Tuning a nanobody against ribonuclease VapC

This site on the bacterial ribonuclease VapC asks a binder to cover leucine, isoleucine and methionine on a mostly helical surface while accommodating the threonines and lysines among them. Burying nonpolar groups is favorable, but polar groups that lose their water need new partners.

The target sequence is: MIILDTNVISEIIKKQPDEHVANWLRNQDTSNLATTAITVAELLAGICRMPEGKRRKYTDTTVKLALMTLEDRTFAFDTQAAADYAHILVEREHRGTPTSIQDAMIAAIACSWDAAIATRNIKDFEGTDVELINPWEFA

The starting nanobody is: QLQLVESGGGLVQAGGSMRLSCAASGSIIGSVMGWHRQAPGKQRELVAAISNLLTAYDDSVKGRFTISRDNTKNTVYLQMNSLKVEDTAVYYCAREDEDLPGGPDYWGQGTQVTVSS

In silico complex, binder last:
Amino acid sequence: MIILDTNVISEIIKKQPDEHVANWLRNQDTSNLATTAITVAELLAGICRMPEGKRRKYTDTTVKLALMTLEDRTFAFDTQAAADYAHILVEREHRGTPTSIQDAMIAAIACSWDAAIATRNIKDFEGTDVELINPWEFA
Amino acid sequence: QLQLVESGGGLVQAGGSMRLSCAASGSIIGSVMGWHRQAPGKQRELVAAISNLLTAYDDSVKGRFTISRDNTKNTVYLQMNSLKVEDTAVYYCAREDEDLPGGPDYWGQGTQVTVSS
Repeated sequence: MIILDTNVISEIIKKQPDEHVANWLRNQDTSNLATTAITVAELLAGICRMPEGKRRKYTDTTVKLALMTLEDRTFAFDTQAAADYAHILVEREHRGTPTSIQDAMIAAIACSWDAAIATRNIKDFEGTDVELINPWEFA
Repeated sequence: QLQLVESGGGLVQAGGSMRLSCAASGSIIGSVMGWHRQAPGKQRELVAAISNLLTAYDDSVKGRFTISRDNTKNTVYLQMNSLKVEDTAVYYCAREDEDLPGGPDYWGQGTQVTVSS
């Protein structure tokens, strides 16, 4: 199971996505891909900030298409993820590498599902036990 | 103006296969294209959609129908396998650059698909 971070979903919905990311996605089994409620919230909040018009409407349409492609595998931050969040937060504090609340929640969801994270920003998740994949570095 | 022309519909026995084609009069590159269907007395509903990297299907057709496109021919296809009587409808091709569920910018005239038991 691979959890797609916000920046990965934002890339794959573009009319002309980065070729490395496109090739990475073509090599995946889509049934093995998921996202988080945190990422969905970030995408929807971004749409809400856009003025009404063709660009907002296009973004809303393509986000919906992406979620349908993932067959609504959108994982919540539940009680099990909360337990993993506590460990991640304390471990990051001990290392002196604070992380955003959103990134810690995404990592916690990934831990609770034994999932990898696909992201452009590997360093935002360093020091977690989560496997990290950067699709922009794919062949 | 973009024009969409569907073809390939007709009569088929349940369990059979059929391929629909949608020829566009201009480029479909960068567009979200879709197939919709309307059974008699029912609302038009999305069947499948395709973008550059993504495809999506209504749950009722998943695993049986496949959407694809050929950008060099400006054509979108719907391969329909294991057809059921409830798949009987007029099938419409659509371009949905900005609003998949709310209505596409352009519609074709439709092609009838009839599945007999």

All structures and binding changes here are computed predictions, not measurements. Numbering runs sequentially along each chain rather than by an antibody scheme. Mutations are always in the binder, and each variant is built on and compared with the reference, the best design so far.

Pro101→Phe changes a residue in CDR3, the third binding loop, that has no steady target contact. The mutation is predicted to be neutral and is not kept. The ring reaches target Lys64 and Met68, so added contact need not mean added benefit.

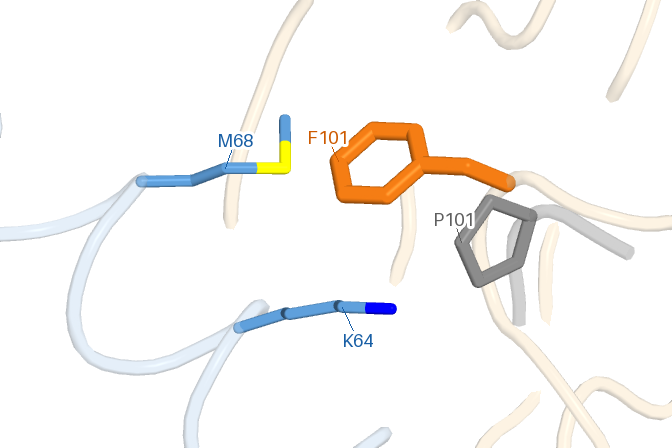
Pro101→Phe beside target Lys64 and Met68, with the old side chain gray, the new one orange and target residues blue. The close-ups each come from a single predicted structure, whose polar contacts are dashed; the text goes by what most predictions agree on, which may be fewer bonds.

Gly30→Val adds a side chain where CDR1 grazes target Lys15 and Tyr58. Predicted binding is about the same, and the reference stands. Valine rests against Lys15, but covering a flexible lysine may be worth little.

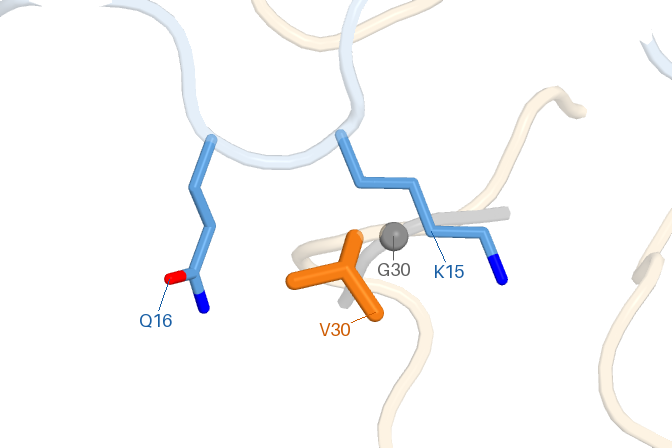
Gly30→Val near target Lys15 and Gln16.

Glu98→Tyr replaces a CDR3 residue that lies against target Lys57 and Tyr58 and hydrogen-bonds through its backbone to Thr61. The predicted effect is neutral, so tyrosine is not adopted. It keeps the packing without the hydrogen bond, suggesting that glutamate is dispensable here.

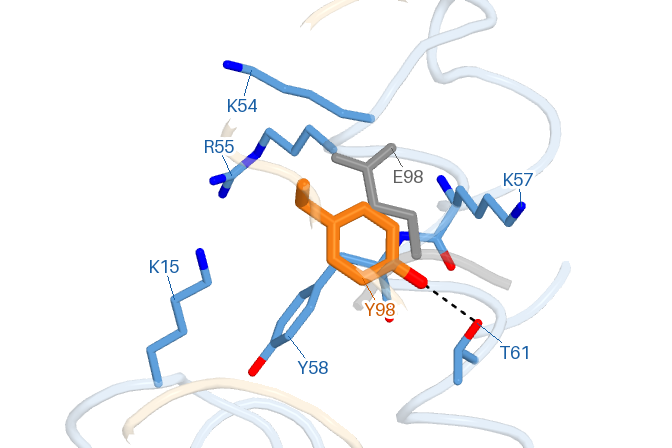
Glu98→Tyr near target Lys57, Tyr58 and Thr61, with the old binder laid onto the new pose.

Ala56→Thr enlarges a CDR2 residue that sits against target Met68. It is predicted to destabilize the complex. The variant cannot be placed reliably, so crowding by the branched side chain is only a guess.

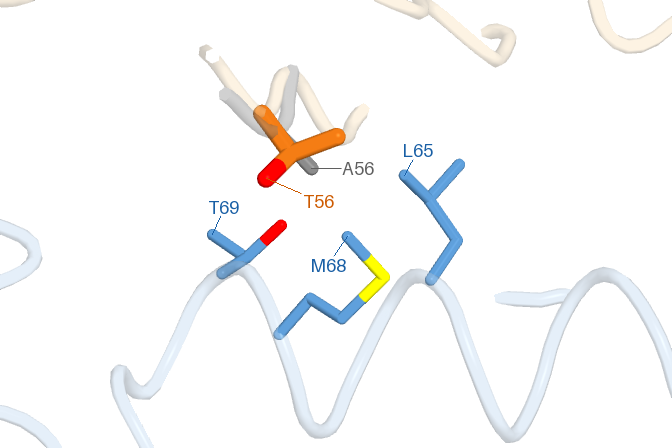
Ala56→Thr beside target Leu65, Met68 and Thr69.

Glu98→Gly/Asp105→Asn removes the side chain lying on target Lys57 and Tyr58 and neutralizes an aspartate with no steady contact. This variant is predicted to bind more tightly and becomes the reference. The pose shifts, Gly98 only brushes Lys57, and Asn105 finds no lasting partner. A more flexible or less acidic loop may settle better, but neither mutation can be credited alone.

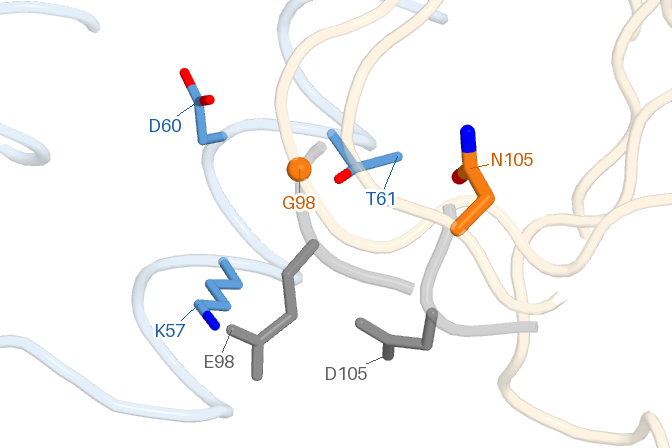
Glu98→Gly/Asp105→Asn with target Lys57, Asp60 and Thr61, the old binder overlaid on the new pose.

Pro104→Ser alters another CDR3 position without a steady target contact. The change is predicted to be beneficial and is carried forward. Serine makes no steady contact either, so the contacts leave the gain unexplained.

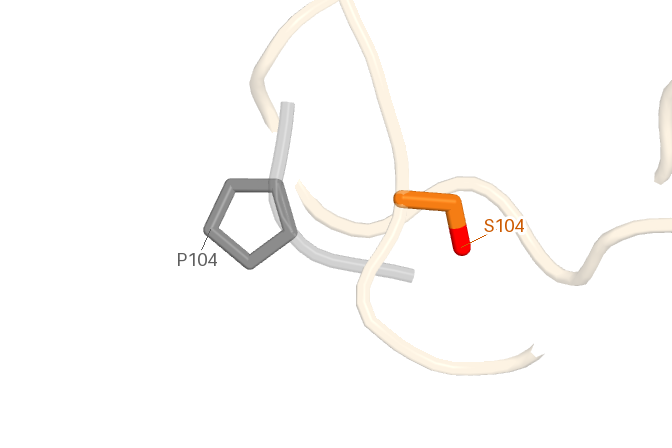
Pro104→Ser, with no target residue close enough to draw.

Thr55→Pro changes a CDR2 residue whose backbone hydrogen-bonds to target Thr69. The variant is predicted to bind far more weakly, and no reliable binding arrangement emerges. Proline lacks an amide hydrogen and restricts the backbone, either of which could disrupt that bond.

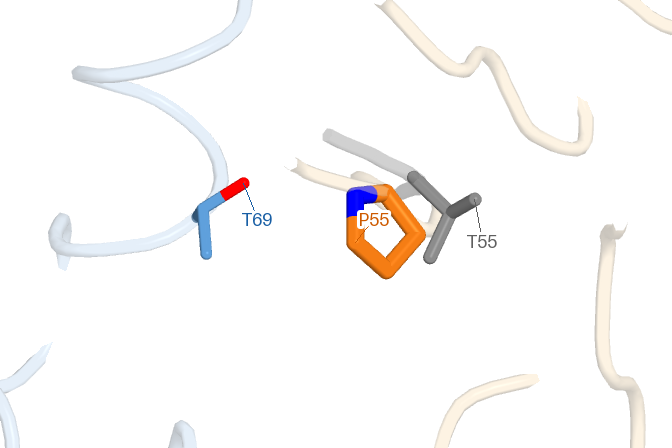
Thr55→Pro beside target Thr69.

Glu96→Asn shortens and neutralizes a CDR3 residue that lightly touches target Thr61. It is predicted to be deleterious. The pose shifts and Asn96 has no steady contact, hinting that glutamate helps position the loop.

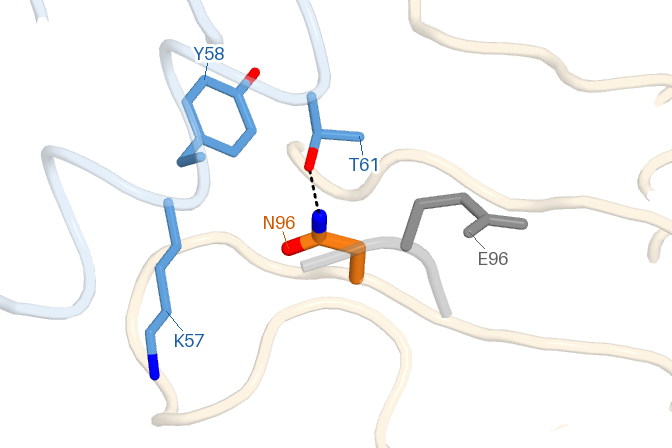
Glu96→Asn with target Lys57, Tyr58 and Thr61, the old binder overlaid on the new pose.

Ala56→Lys puts a long, charged side chain where alanine meets target Met68. It is predicted to destabilize the complex strongly. Lysine still touches Met68, but binder Leu54 loses target Thr69, while binder Asn52 gains contacts with target Lys14 and Lys15. Together with the threonine result, this suggests that extra bulk displaces CDR2.

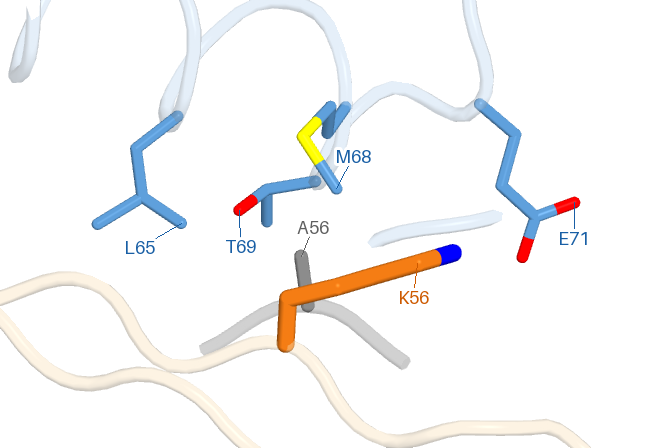
Ala56→Lys among target Leu65, Met68, Thr69 and Glu71.

Asn52→Asp puts a charge on a CDR2 residue that hydrogen-bonds to the backbone of target Lys15. The mutation is predicted to stabilize the complex and joins the reference. Asp52 only grazes Lys15, but binder Asp97 now meets target Thr61, and the binder's Gly103 backbone bonds to target Lys57. Attraction to nearby basic residues and a better-seated CDR3 may outweigh the lost bond.

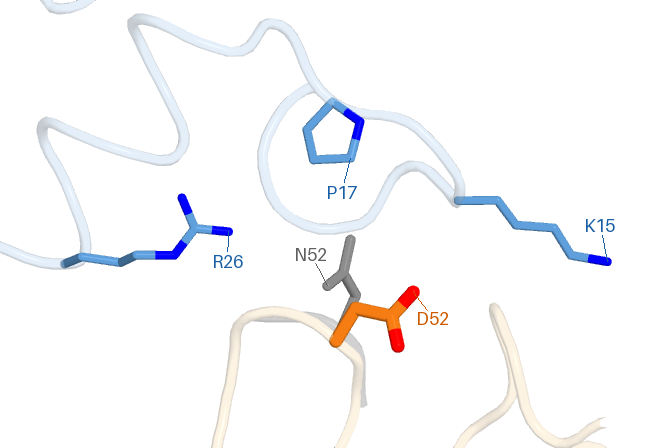
Asn52→Asp near target Lys15, Pro17 and Arg26.

Val32→Ala trims a CDR1 side chain resting on target Thr61. Much weaker binding is predicted. Alanine merely brushes target Thr62, and the salt bridge from binder Lys62 to target Glu71 disappears. Binder Asp97 and Asp99 also lose target Thr61 and Lys54, respectively. Valine probably supports the wider interface.

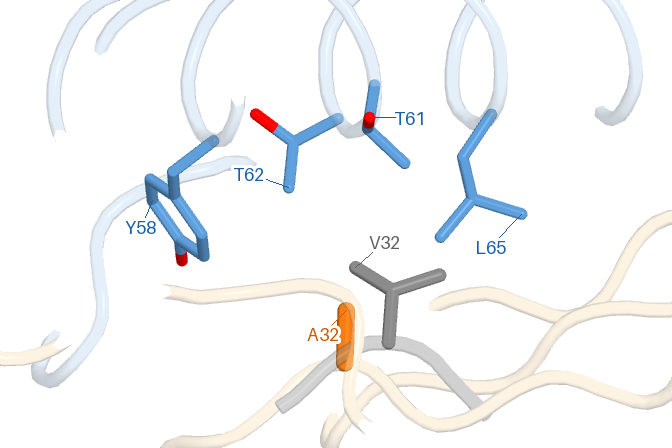
Val32→Ala among target Tyr58, Thr61, Thr62 and Leu65.

Glu96→His replaces a residue whose backbone, in the current reference, hydrogen-bonds to target Thr61. It is predicted to be strongly deleterious. Histidine hardly reaches Thr61, which bonds to binder Gly98 instead, and binder Asp97 loses its packing. Binder Asp99 leaves target Lys54 for a salt bridge with Lys64, close to the like charge of target Asp60. The loop seems to adopt a poorer arrangement.

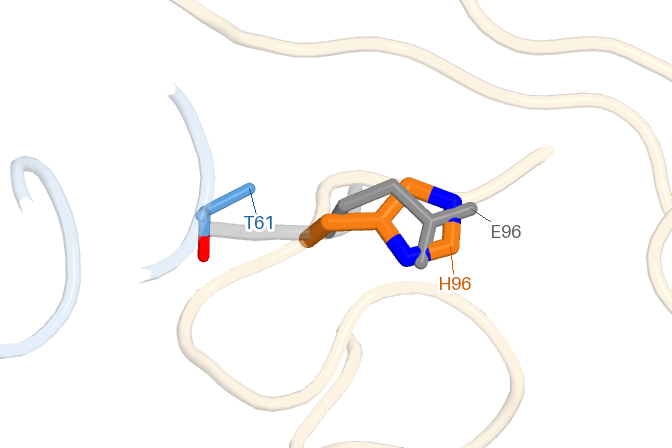
Glu96→His beside target Thr61.

Ala56→Met/Asp97→Asn changes both the alanine on target Met68 and the aspartate on target Tyr58 and Thr61. The pair is predicted to destabilize the complex greatly. Methionine contacts target Leu65 and Met68, but binder Leu46 loses Met68. Asn97 only skims target Lys57 and Thr61, and CDR3 rearranges much as it does with His96. Either mutation, or both, could be responsible.

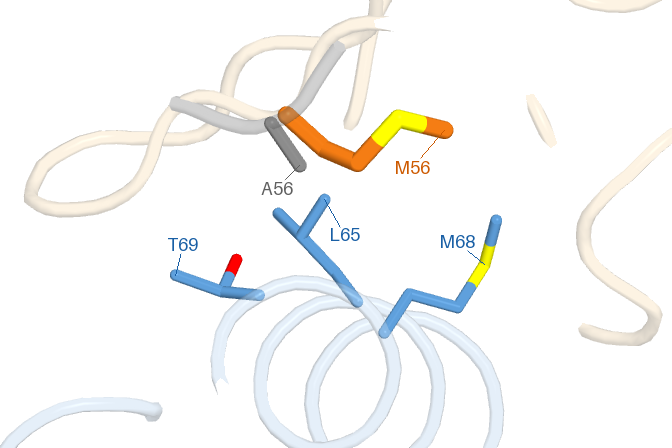
Ala56→Met beside target Leu65, Met68 and Thr69.

Tyr57→Arg replaces a CDR2 ring in light contact with target Met68. This variant is predicted to bind more weakly. Arginine finds no steady partner, and CDR3 loses contacts with target Thr61 and Lys54, so the tyrosine may help seat the binder indirectly.

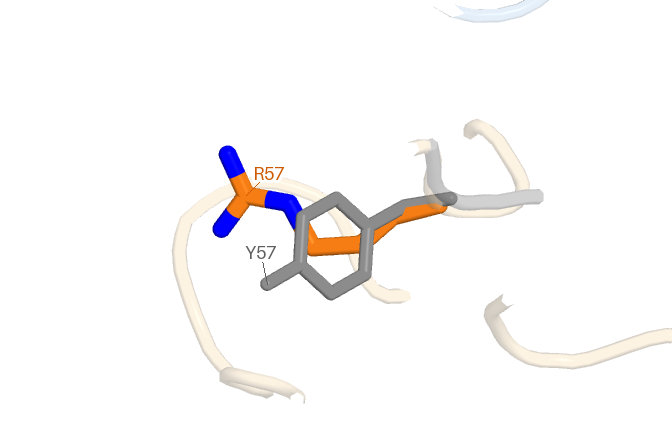
Tyr57→Arg, with no target residue near enough to show.

Gly103→Asn adds a side chain where the CDR3 backbone bonds to target Lys57. It is predicted to be neutral and is not retained. The bond survives, as backbone bonds often can, and added packing against Lys57 brings no evident gain.

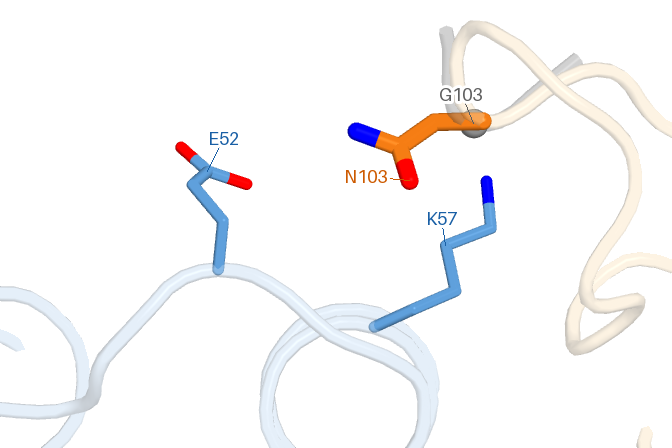
Gly103→Asn near target Glu52 and Lys57.

Asp97→Ser shrinks and neutralizes the residue lying against target Tyr58 and Thr61. The prediction is weaker binding. Serine just reaches Thr61, and although binder Leu100 gains contact there, the backbone bonds from binder Glu96 and Gly103 vanish, as does the packing of binder Asp99. Aspartate probably helps organize the loop.

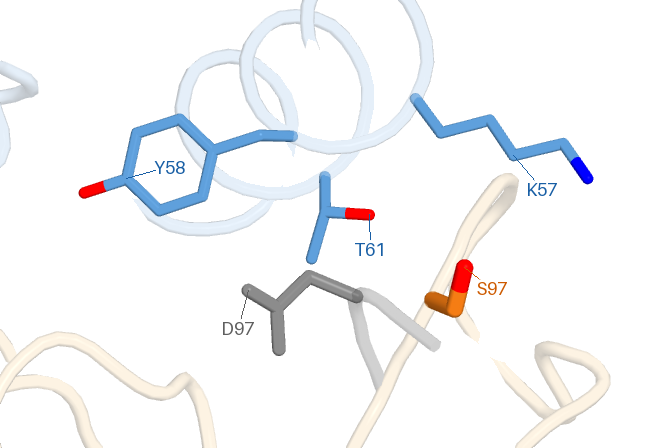
Asp97→Ser beside target Lys57, Tyr58 and Thr61.

Glu96→Ala/Asn105→Thr changes the residue bonded to target Thr61 and one with no steady contact. The combination is predicted to be highly deleterious. Ala96 only grazes Thr61, Thr105 remains unengaged, and binder Asp97 and Asp99 lose their packing. Loss of glutamate would fit the other results at position 96, though this pair does not isolate it.

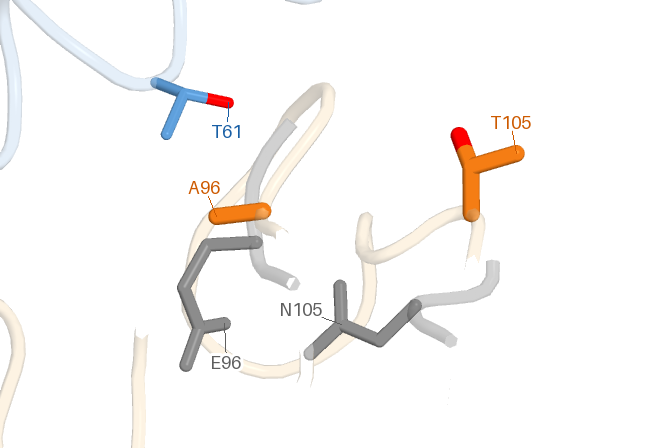
Glu96→Ala/Asn105→Thr with target Thr61.

Ala49→Met lengthens a CDR2 side chain that scarcely reaches target Leu65. It is predicted to stabilize the complex and is kept. Methionine lies against target Lys64 and Leu65, although binder Asp97 loses target Thr61. The flexible, nonpolar chain plausibly fills space that alanine leaves empty.

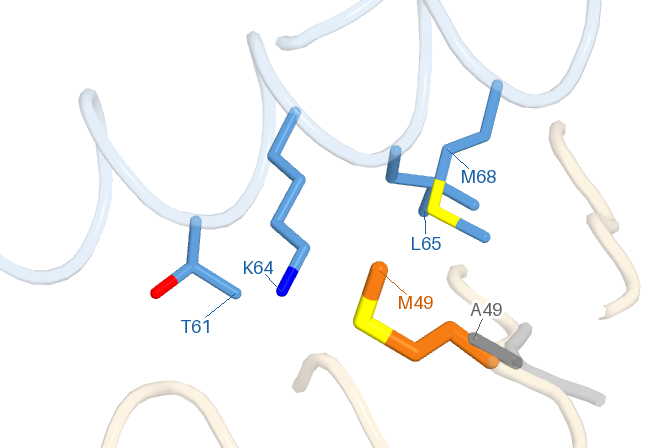
Ala49→Met among target Thr61, Lys64, Leu65 and Met68.

The best design carries Ala49→Met/Asn52→Asp/Glu98→Gly/Pro104→Ser/Asp105→Asn. It is predicted to bind far more tightly than the starting nanobody, with a confidently modelled interface.

Its sequence is: QLQLVESGGGLVQAGGSMRLSCAASGSIIGSVMGWHRQAPGKQRELVAMISDLLTAYDDSVKGRFTISRDNTKNTVYLQMNSLKVEDTAVYYCAREDGDLPGGSNYWGQGTQVTVSS

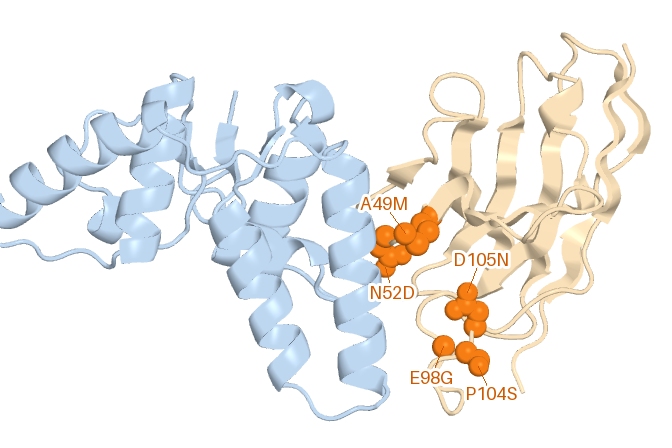
The final complex, with the target pale blue, the binder pale orange and side chains that differ from the start as orange spheres.

The predictions favor nonpolar cover for this target's helices. Binder Leu53 covers the patch around target Ile12 and Leu25, binder Met49 and Leu54 meet target Leu65, and binder Leu46 and Ala56 meet target Met68. Size matters locally: binder position 49 benefits from a long side chain, position 32 prefers valine to alanine against target Thr61, and position 56 does best small.

Among polar contacts, the favored design has backbone hydrogen bonds from binder Thr55, Glu96 and Gly103 to target Thr69, Thr61 and Lys57, respectively, and a salt bridge from binder Lys62 to target Glu71. The predictions prefer acidic residues at binder positions 52, 96 and 97, along with Tyr57, Ser104 and the Gly98/Asn105 pair. They disfavor proline at 55, bulk at 56, and mutations that pull CDR3 away from target Lys54, Tyr58 and Thr61, even when new contacts form elsewhere.